# Interface edits in a minibinder against a Chloroflexota sulfurtransferase

The target was a sulfurtransferase from Chloroflexota.

Target sequence: MKLTTLGESKTISRIELRQKLDRGDEFKLVLVLDEDAFRLKRIPGSIHIPIPFDPWTDLNELEIDDDIVVYCSGGSCFASKWADMALRASGYKNVRRYAGGIVDWEDAGYSLEREVELQTASAG

Starting binder sequence: PSDEEVDALFEMSLEVLYYLMERAARDNPPDQELPEDDPQEQAIMAAAYVALALLIERQRRRRRNAQ

Modelled complex:
Amino acid sequence: MKLTTLGESKTISRIELRQKLDRGDEFKLVLVLDEDAFRLKRIPGSIHIPIPFDPWTDLNELEIDDDIVVYCSGGSCFASKWADMALRASGYKNVRRYAGGIVDWEDAGYSLEREVELQTASAG
Amino acid sequence: PSDEEVDALFEMSLEVLYYLMERAARDNPPDQELPEDDPQEQAIMAAAYVALALLIERQRRRRRNAQ
């Protein structure tokens, strides 16, 4: 196993993640939970990659040099740690984990996208 | 081991990892992060390292076979 060649896991704070969203940075924000959890609530702009994933077929939304942030529900949710490890082992170089997840985001009072709605996202 | 045996071992390692992750989520409050020295957290991490090693080997084989 080549964990030493992967380097240390890196995290991103709630504040920096909020700043990236507010600035409109180009990055991939990945919720790593099942589809029901993704539909229930997610940070705006999230894409969904389930776990387990097959890097050969399941990562077509990601490019190897993308700036990637992975997260899950927070708390006792290990899925984002596994996703971070698996992505870096698959050659993705710019992966960070938002450890606080949905719980931390919601506790801070930040908006979440919830349940599928028919109307487009709007300023109102 | 053959490519099929590596694939099977990887799938088994994921089943173990997911079982341990699901059990931890069920056993603990949903907003509680387990400390690094918690035996349950350590068991999950150990399973993750096994799965990771098999993932690396599986991907090496698939990459070469796709050439």

All structures and outcomes were computational predictions, and none was confirmed by experiment.

## 1. M21Y + Q59W

The starting design was the first parent, the design edited and used for comparison. Its M21, in helix 1, lay against target F78 and A79, while Q59, in helix 2, hydrogen-bonded to target S90. The binder bearing M21Y + Q59W was predicted to fall far short of the parent. It could not be placed reliably on the target. Both edits added bulky rings that may have crowded the interface, but this round could not separate their effects.

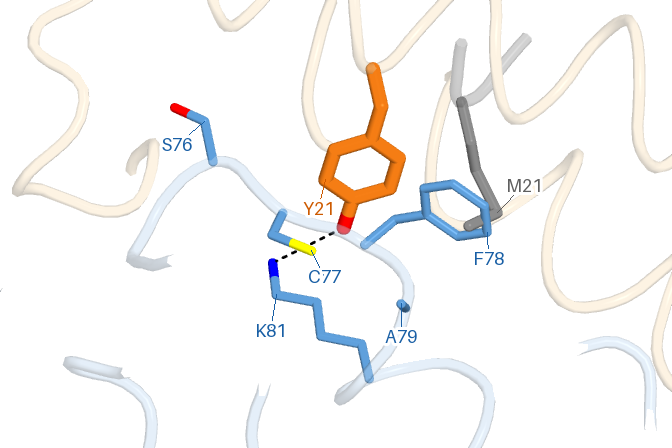
M21Y near target F78, A79 and K81, with the old side chain in gray, the new one in orange and target residues in blue. Only one of the repeated predictions is pictured each time, with dashes for its possible hydrogen bonds; the text counts only contacts that most of the models share.

## 2. L55Y

Binder L55, in helix 2, rested against target P55 and A86. The L55Y variant was judged strongly detrimental to predicted binding. The tyrosine contacted target W82 and A86 but not P55, and binder M45 and A48 lost contact with target F78. A large, rigid ring probably fitted this site poorly and shifted the helix.

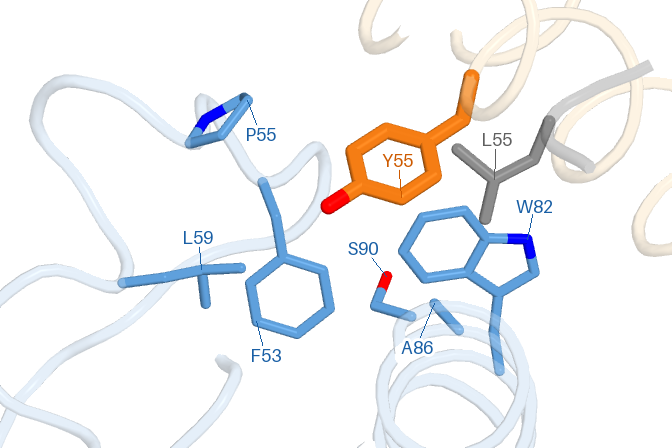
L55Y among target F53, P55, W82 and A86.

## 3. R58Q

Binder R58, in helix 2, formed a salt bridge with target D54. R58Q proved a heavy loss for predicted binding. The glutamine made no stable target contact, and the contacts of binder E41 with target F78 and binder I56 with target A89 were lost. The shorter, neutral side chain apparently removed an anchor and supplied nothing in its place.

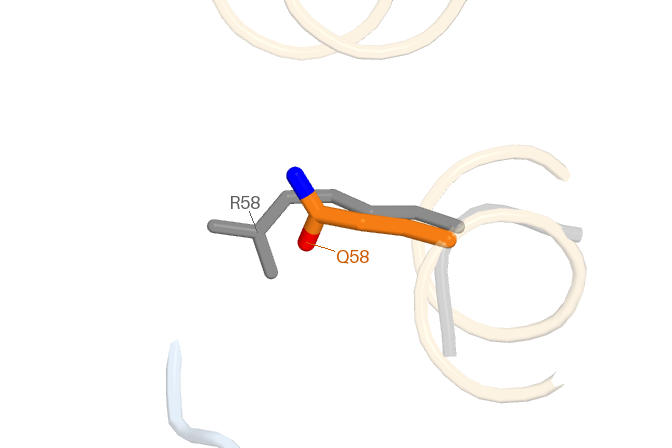
R58Q, with the old binder superimposed on the new pose and no target residue near enough to draw.

## 4. Y18F + A48F

Binder Y18, in helix 1, contacted target I51 and P52, and A48, in helix 2, sat against target F78, W82 and M85. In the Y18F + A48F variant, predicted binding was far weaker than in the parent. No dependable bound structure emerged. Phenylalanine may have overfilled the space occupied by alanine, although removal of the Y18 hydroxyl could also have contributed.

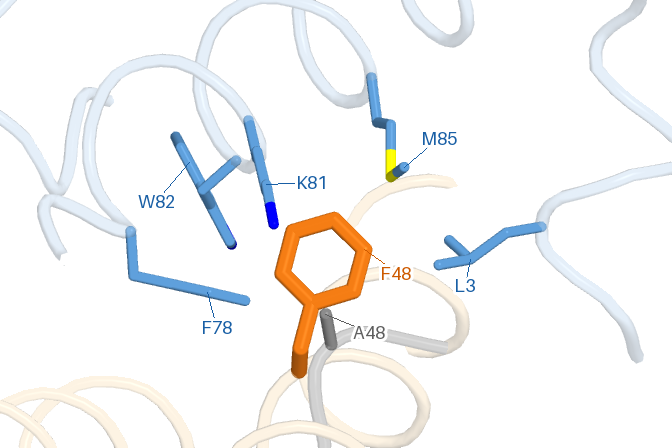
A48F beside target F78, W82 and M85.

## 5. A53F + R58E

Binder A53, in helix 2, had no stable target contact, whereas R58 paired with target D54. The binder bearing A53F + R58E underperformed the parent by a wide predicted margin. Its position on the target was uncertain. Glutamate would both break the salt bridge and bring a like charge toward D54, a plausible cause, but a contribution from A53F could not be excluded.

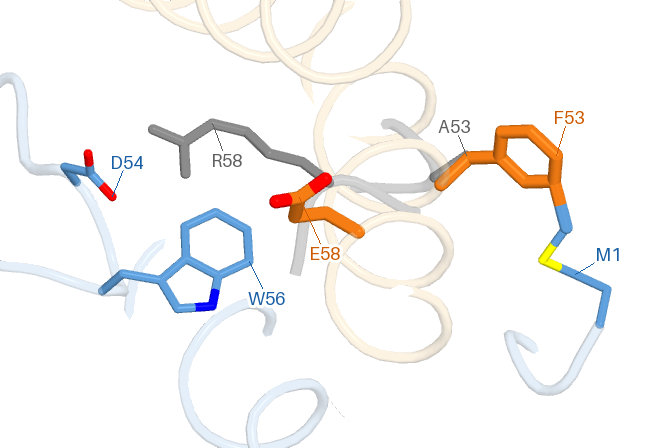
A53F + R58E with target M1, D54 and W56.

## 6. R63N

Binder R63, near the end of helix 2, only grazed target W56. The predicted effect of R63N was inconsequential, and the parent was retained. The asparagine had no stable target contact, suggesting that the arginine had contributed little in this parent.

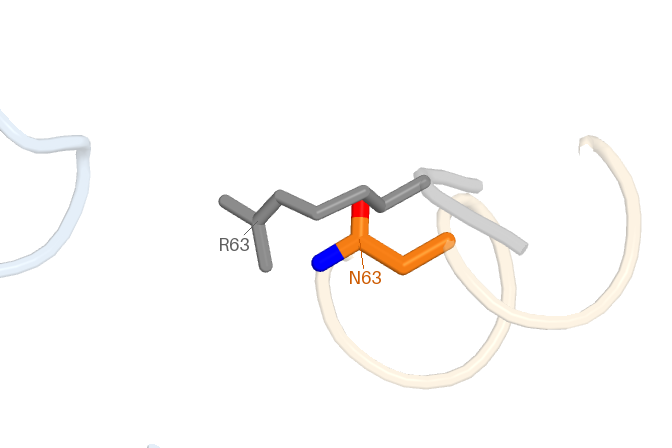
R63N, with the old binder overlaid on the new pose and no target residue within drawing range.

## 7. A25Q

Binder A25, in helix 1, made marginal contact with target S76. A25Q was neutral for predicted binding and was not carried forward. The glutamine hydrogen-bonded to target S73 and touched C77, while binder E33 gained a salt bridge to target K81. Such polar contacts may only have repaid the cost of displacing water and ordering flexible side chains.

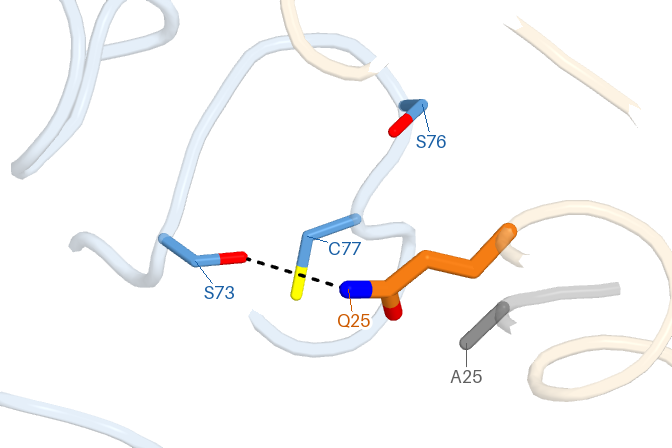
A25Q next to target S73, S76 and C77.

## 8. A53G

Binder A53 had no persistent partner on the target. In the A53G variant, predicted binding was about as strong as in the parent, which was kept. Glycine likewise made no stable contact, and binder A48 lost its contact with target M85. Position 53 appeared peripheral enough to tolerate even a residue that generally destabilizes helices.

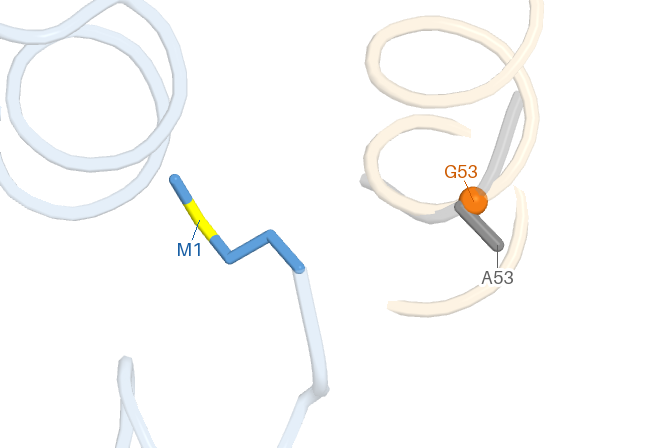
A53G with target M1.

## 9. Y18V + A53K

Binder Y18 lay against target I51 and P52, while A53 lacked a stable contact. The binder bearing Y18V + A53K was predicted to perform far below the parent. No reliable binding mode was found. Valine is shorter than tyrosine and less suited to a helix, making Y18V the likelier cause, although neither edit was tested alone.

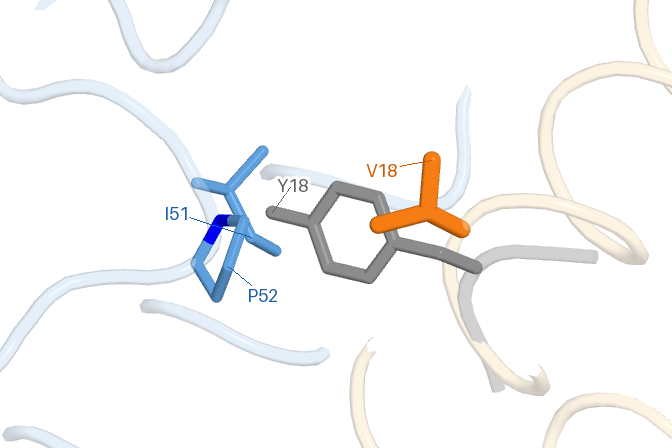
Y18V near target I51 and P52.

## 10. Q59W

Binder Q59 formed a hydrogen bond with target S90. Assessed alone, Q59W was strongly detrimental to predicted binding. The tryptophan contacted target P55 and S90 without preserving the hydrogen bond, and its indole ring was probably too bulky for the site. This edit could therefore have accounted for round 1, leaving the effect of M21Y unresolved.

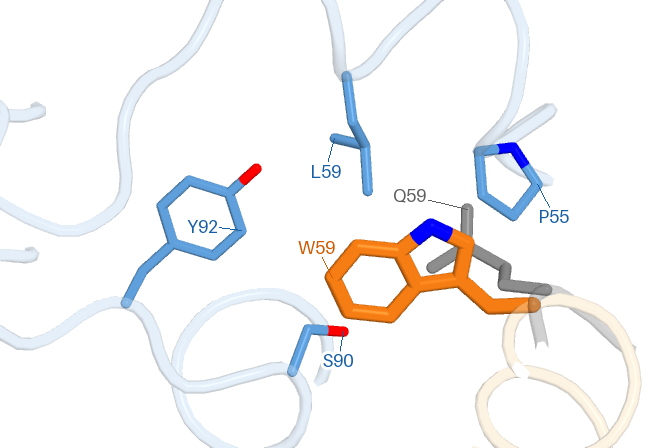
Q59W near target P55, S90 and Y92, with the old binder superimposed on the new pose.

## 11. L55F

Binder L55 was seated against target P55 and A86. L55F was a clear loss for predicted binding, though a smaller one than L55Y. The phenylalanine kept both contacts and added target F53, but binder R58 lost its salt bridge to target D54 and binder E41 its contact with target F78. The ring seemed to be accommodated at the expense of interactions elsewhere.

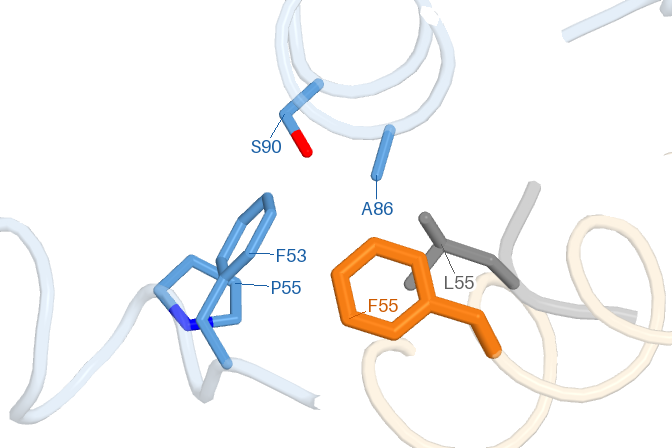
L55F among target F53, P55 and A86.

## 12. R58Y

Binder R58 was salt-bridged to target D54. In the R58Y variant, predicted binding was stronger than in the parent, and this design became the new parent. The tyrosine hydrogen-bonded to D54 and lay against both D54 and target W56. Binder E33 gained a salt bridge to target K81, while binder I56 lost contact with target A89.

A positive charge was thus dispensable at position 58. Unlike glutamine, tyrosine retained a polar link to D54 and added an aromatic surface against W56, which probably explained the gain.

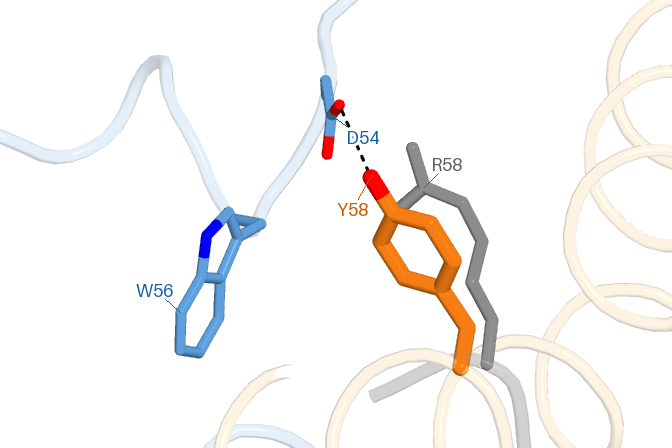
R58Y with target D54 and W56.

## 13. L55Y

In the new parent, binder L55 still contacted target P55 and A86. The binder bearing L55Y was predicted to underperform this parent severely. It had no trustworthy placement on the target. Together with rounds 2 and 11, this suggested that the site disfavored aromatic bulk, especially with an added hydroxyl.

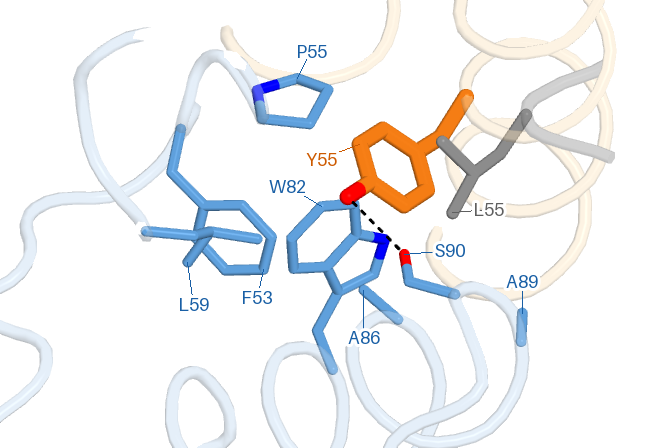
L55Y surrounded by target F53, P55, W82, A86 and A89.

## 14. E41Y + Q59L

Binder E41, in helix 2, contacted target F78 and formed a salt bridge with K81, while binder Q59 touched and hydrogen-bonded to target S90. E41Y + Q59L was judged beneficial to predicted binding, and both edits passed into the new parent.

Y41 kept the F78 contact without the salt bridge, and L59 lay against target W56 and S90. Binder L34 gained target F78, binder L52 gained target L6, and binder M45 moved from target F78 to K81. The salt bridge between binder E33 and target K81 disappeared, as did a hydrogen bond from binder Y18 to the target F53 backbone. Nonpolar contact with the target's aromatic rings may have outweighed the lost polar bonds, but neither edit could be credited separately.

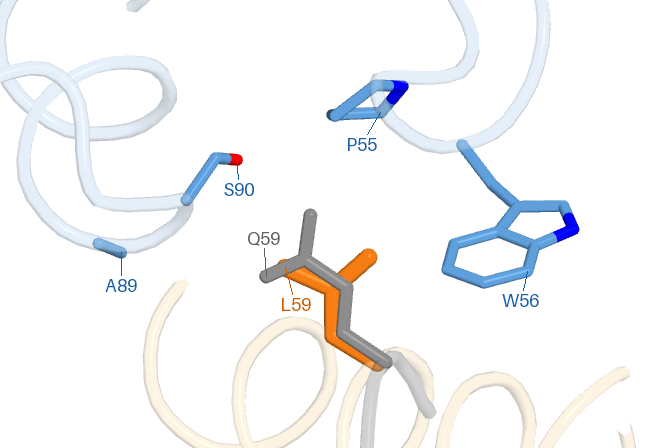
Q59L beside target P55, W56 and S90.

## 15. A53I

In this parent, binder A53 touched target L3. A53I was neutral for predicted binding and was not adopted. Isoleucine kept the L3 contact, while binder M45 regained target F78 and binder I56 reached target M1. These additions brought no evident benefit, consistent with a peripheral role for position 53.

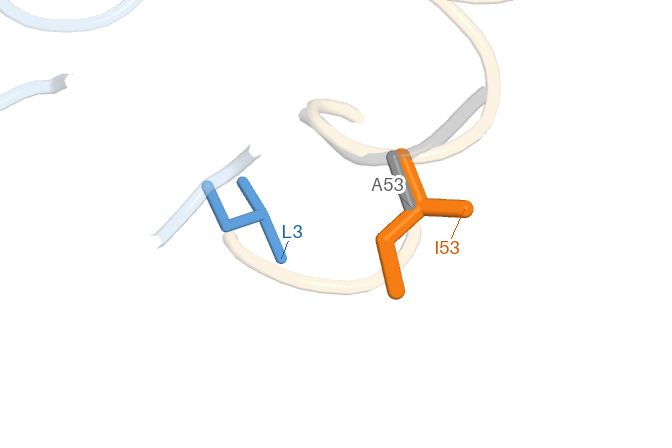
A53I beside target L3.

## 16. L14E

Binder L14, in helix 1, rested on target W82. In the L14E variant, predicted binding was much weaker than in the parent. The glutamate contacted target P52 instead, and binder Y18 lost both its packing and its hydrogen bond with W82. Binder P29 lost a backbone hydrogen bond to target S76, although binder Y49 gained target L3. A carboxylate was probably unsuited to the nonpolar cluster around W82 and disturbed its neighbors.

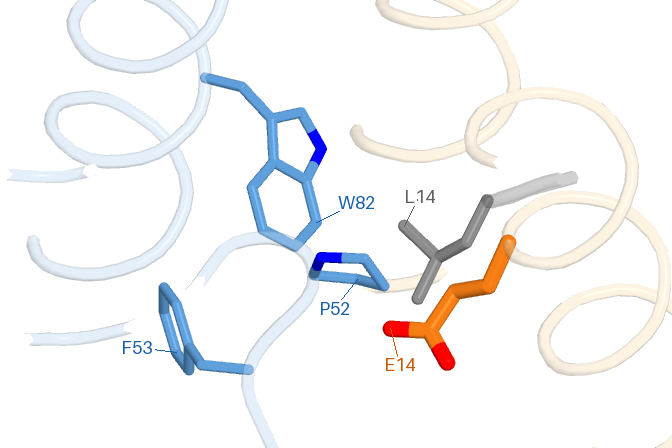
L14E near target P52, F53 and W82.

## 17. A53E

Binder A53 lay against target L3. The binder bearing A53E was predicted to perform much like the parent, which was retained. The glutamate made no stable target contact, and binder Y49 picked up L3. Unlike at position 14, a charge was tolerated here, presumably because it could remain in solvent.

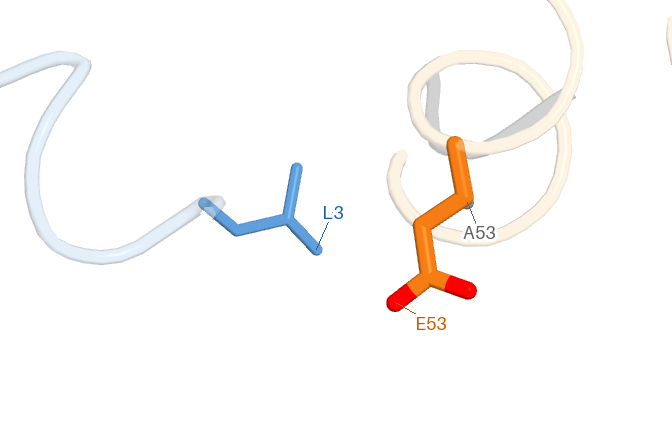
A53E with target L3.

## 18. Y41I + I56V

Binder Y41 contacted target F78, and I56, in helix 2, only brushed target L3 and A89. Y41I + I56V was judged highly detrimental to predicted binding. The bound arrangement could not be established with confidence. Losing the aromatic ring beside F78 seemed a likelier cause than trimming a marginal contact, but the edits were not separated.

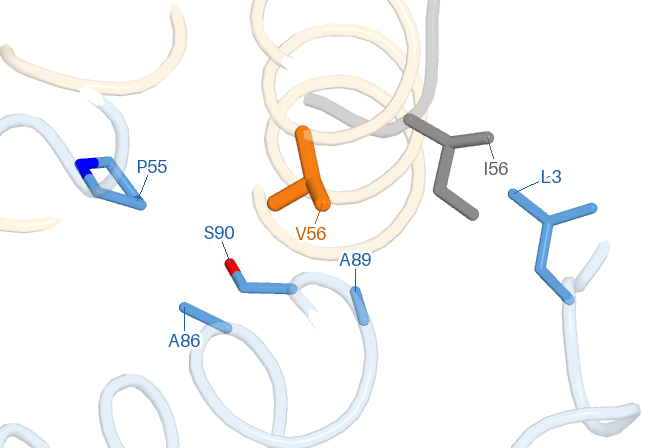
I56V near target L3, A86 and A89, with the variant overlaid on the earlier design's pose.

## 19. E33D + L59S

Binder E33, in the loop between the helices, contacted target G75, and binder L59 lay against target W56 and S90. E33D + L59S was a clear loss for predicted binding. D33 only skimmed G75, and S59 made faint contact with target P55 and W56. Binder L52 exchanged target L6 for A89, binder L55 lost target W82, and binder R63 lost a hydrogen bond to the target S90 backbone. Both shorter side chains appeared to reach the target poorly, so either could have been responsible.

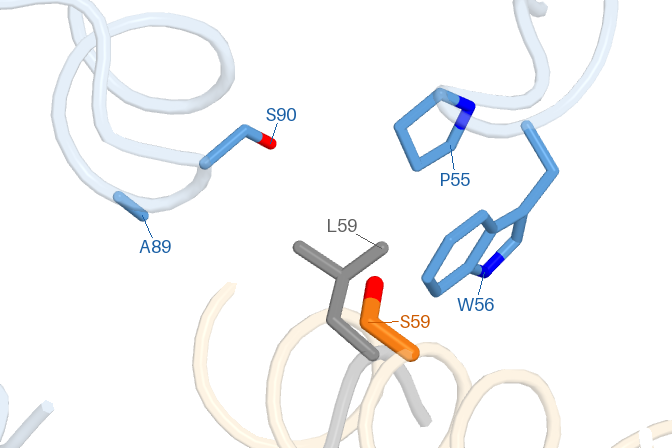
L59S near target P55, W56 and S90.

## Final design and target preferences

The best design was the parent established in round 14, carrying E41Y + R58Y + Q59L. It had a confidently modelled interface and was predicted to bind far better than the starting design.

Final binder sequence: PSDEEVDALFEMSLEVLYYLMERAARDNPPDQELPEDDPQYQAIMAAAYVALALLIEYLRRRRRNAQ

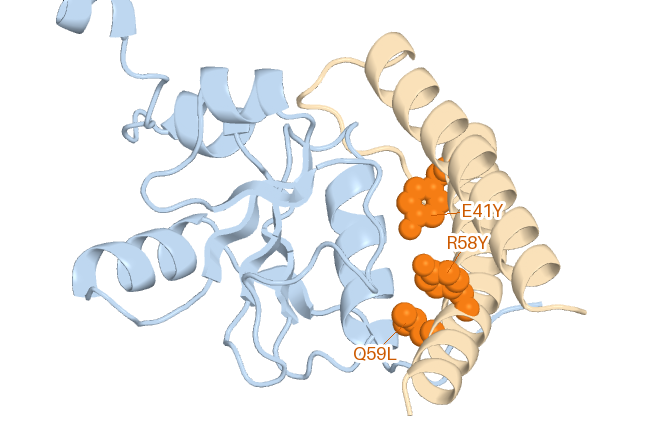
The final complex, with the target in pale blue, the binder in pale orange and side chains that differ from the start as orange spheres.

The predictions favored a largely nonpolar surface over target F78, W82 and M85. Binder L14, L17, Y18, A51, L52 and L55 surrounded W82, to which Y18 also hydrogen-bonded. Binder M21, L34, Y41 and I44 covered F78, and A48, Y49 and L52 met M85. The binder loop added backbone hydrogen bonds from P29, P30 and Q32 to target G75 and S76. Single edits supported leucine at positions 14 and 55. The case for tyrosine at 18 and 41 and a small residue at 48 rested on paired edits and modelled contacts.

Around target D54, W56 and S90, the predictions favored tyrosine at binder position 58, which combined a hydrogen bond with aromatic packing. A medium-sized nonpolar residue appeared to suit position 59, although leucine was introduced only alongside E41Y. Binder positions 25, 53 and 63 tolerated the single edits tried without predicted gain.

The predictions disfavored a negative charge at binder position 14, aromatic rings at 55, tryptophan at 59, and a residue at 58 that left target D54 without a partner. Added contacts alone were a poor guide, and side chains that fitted without displacing the main anchors appeared to serve this target best.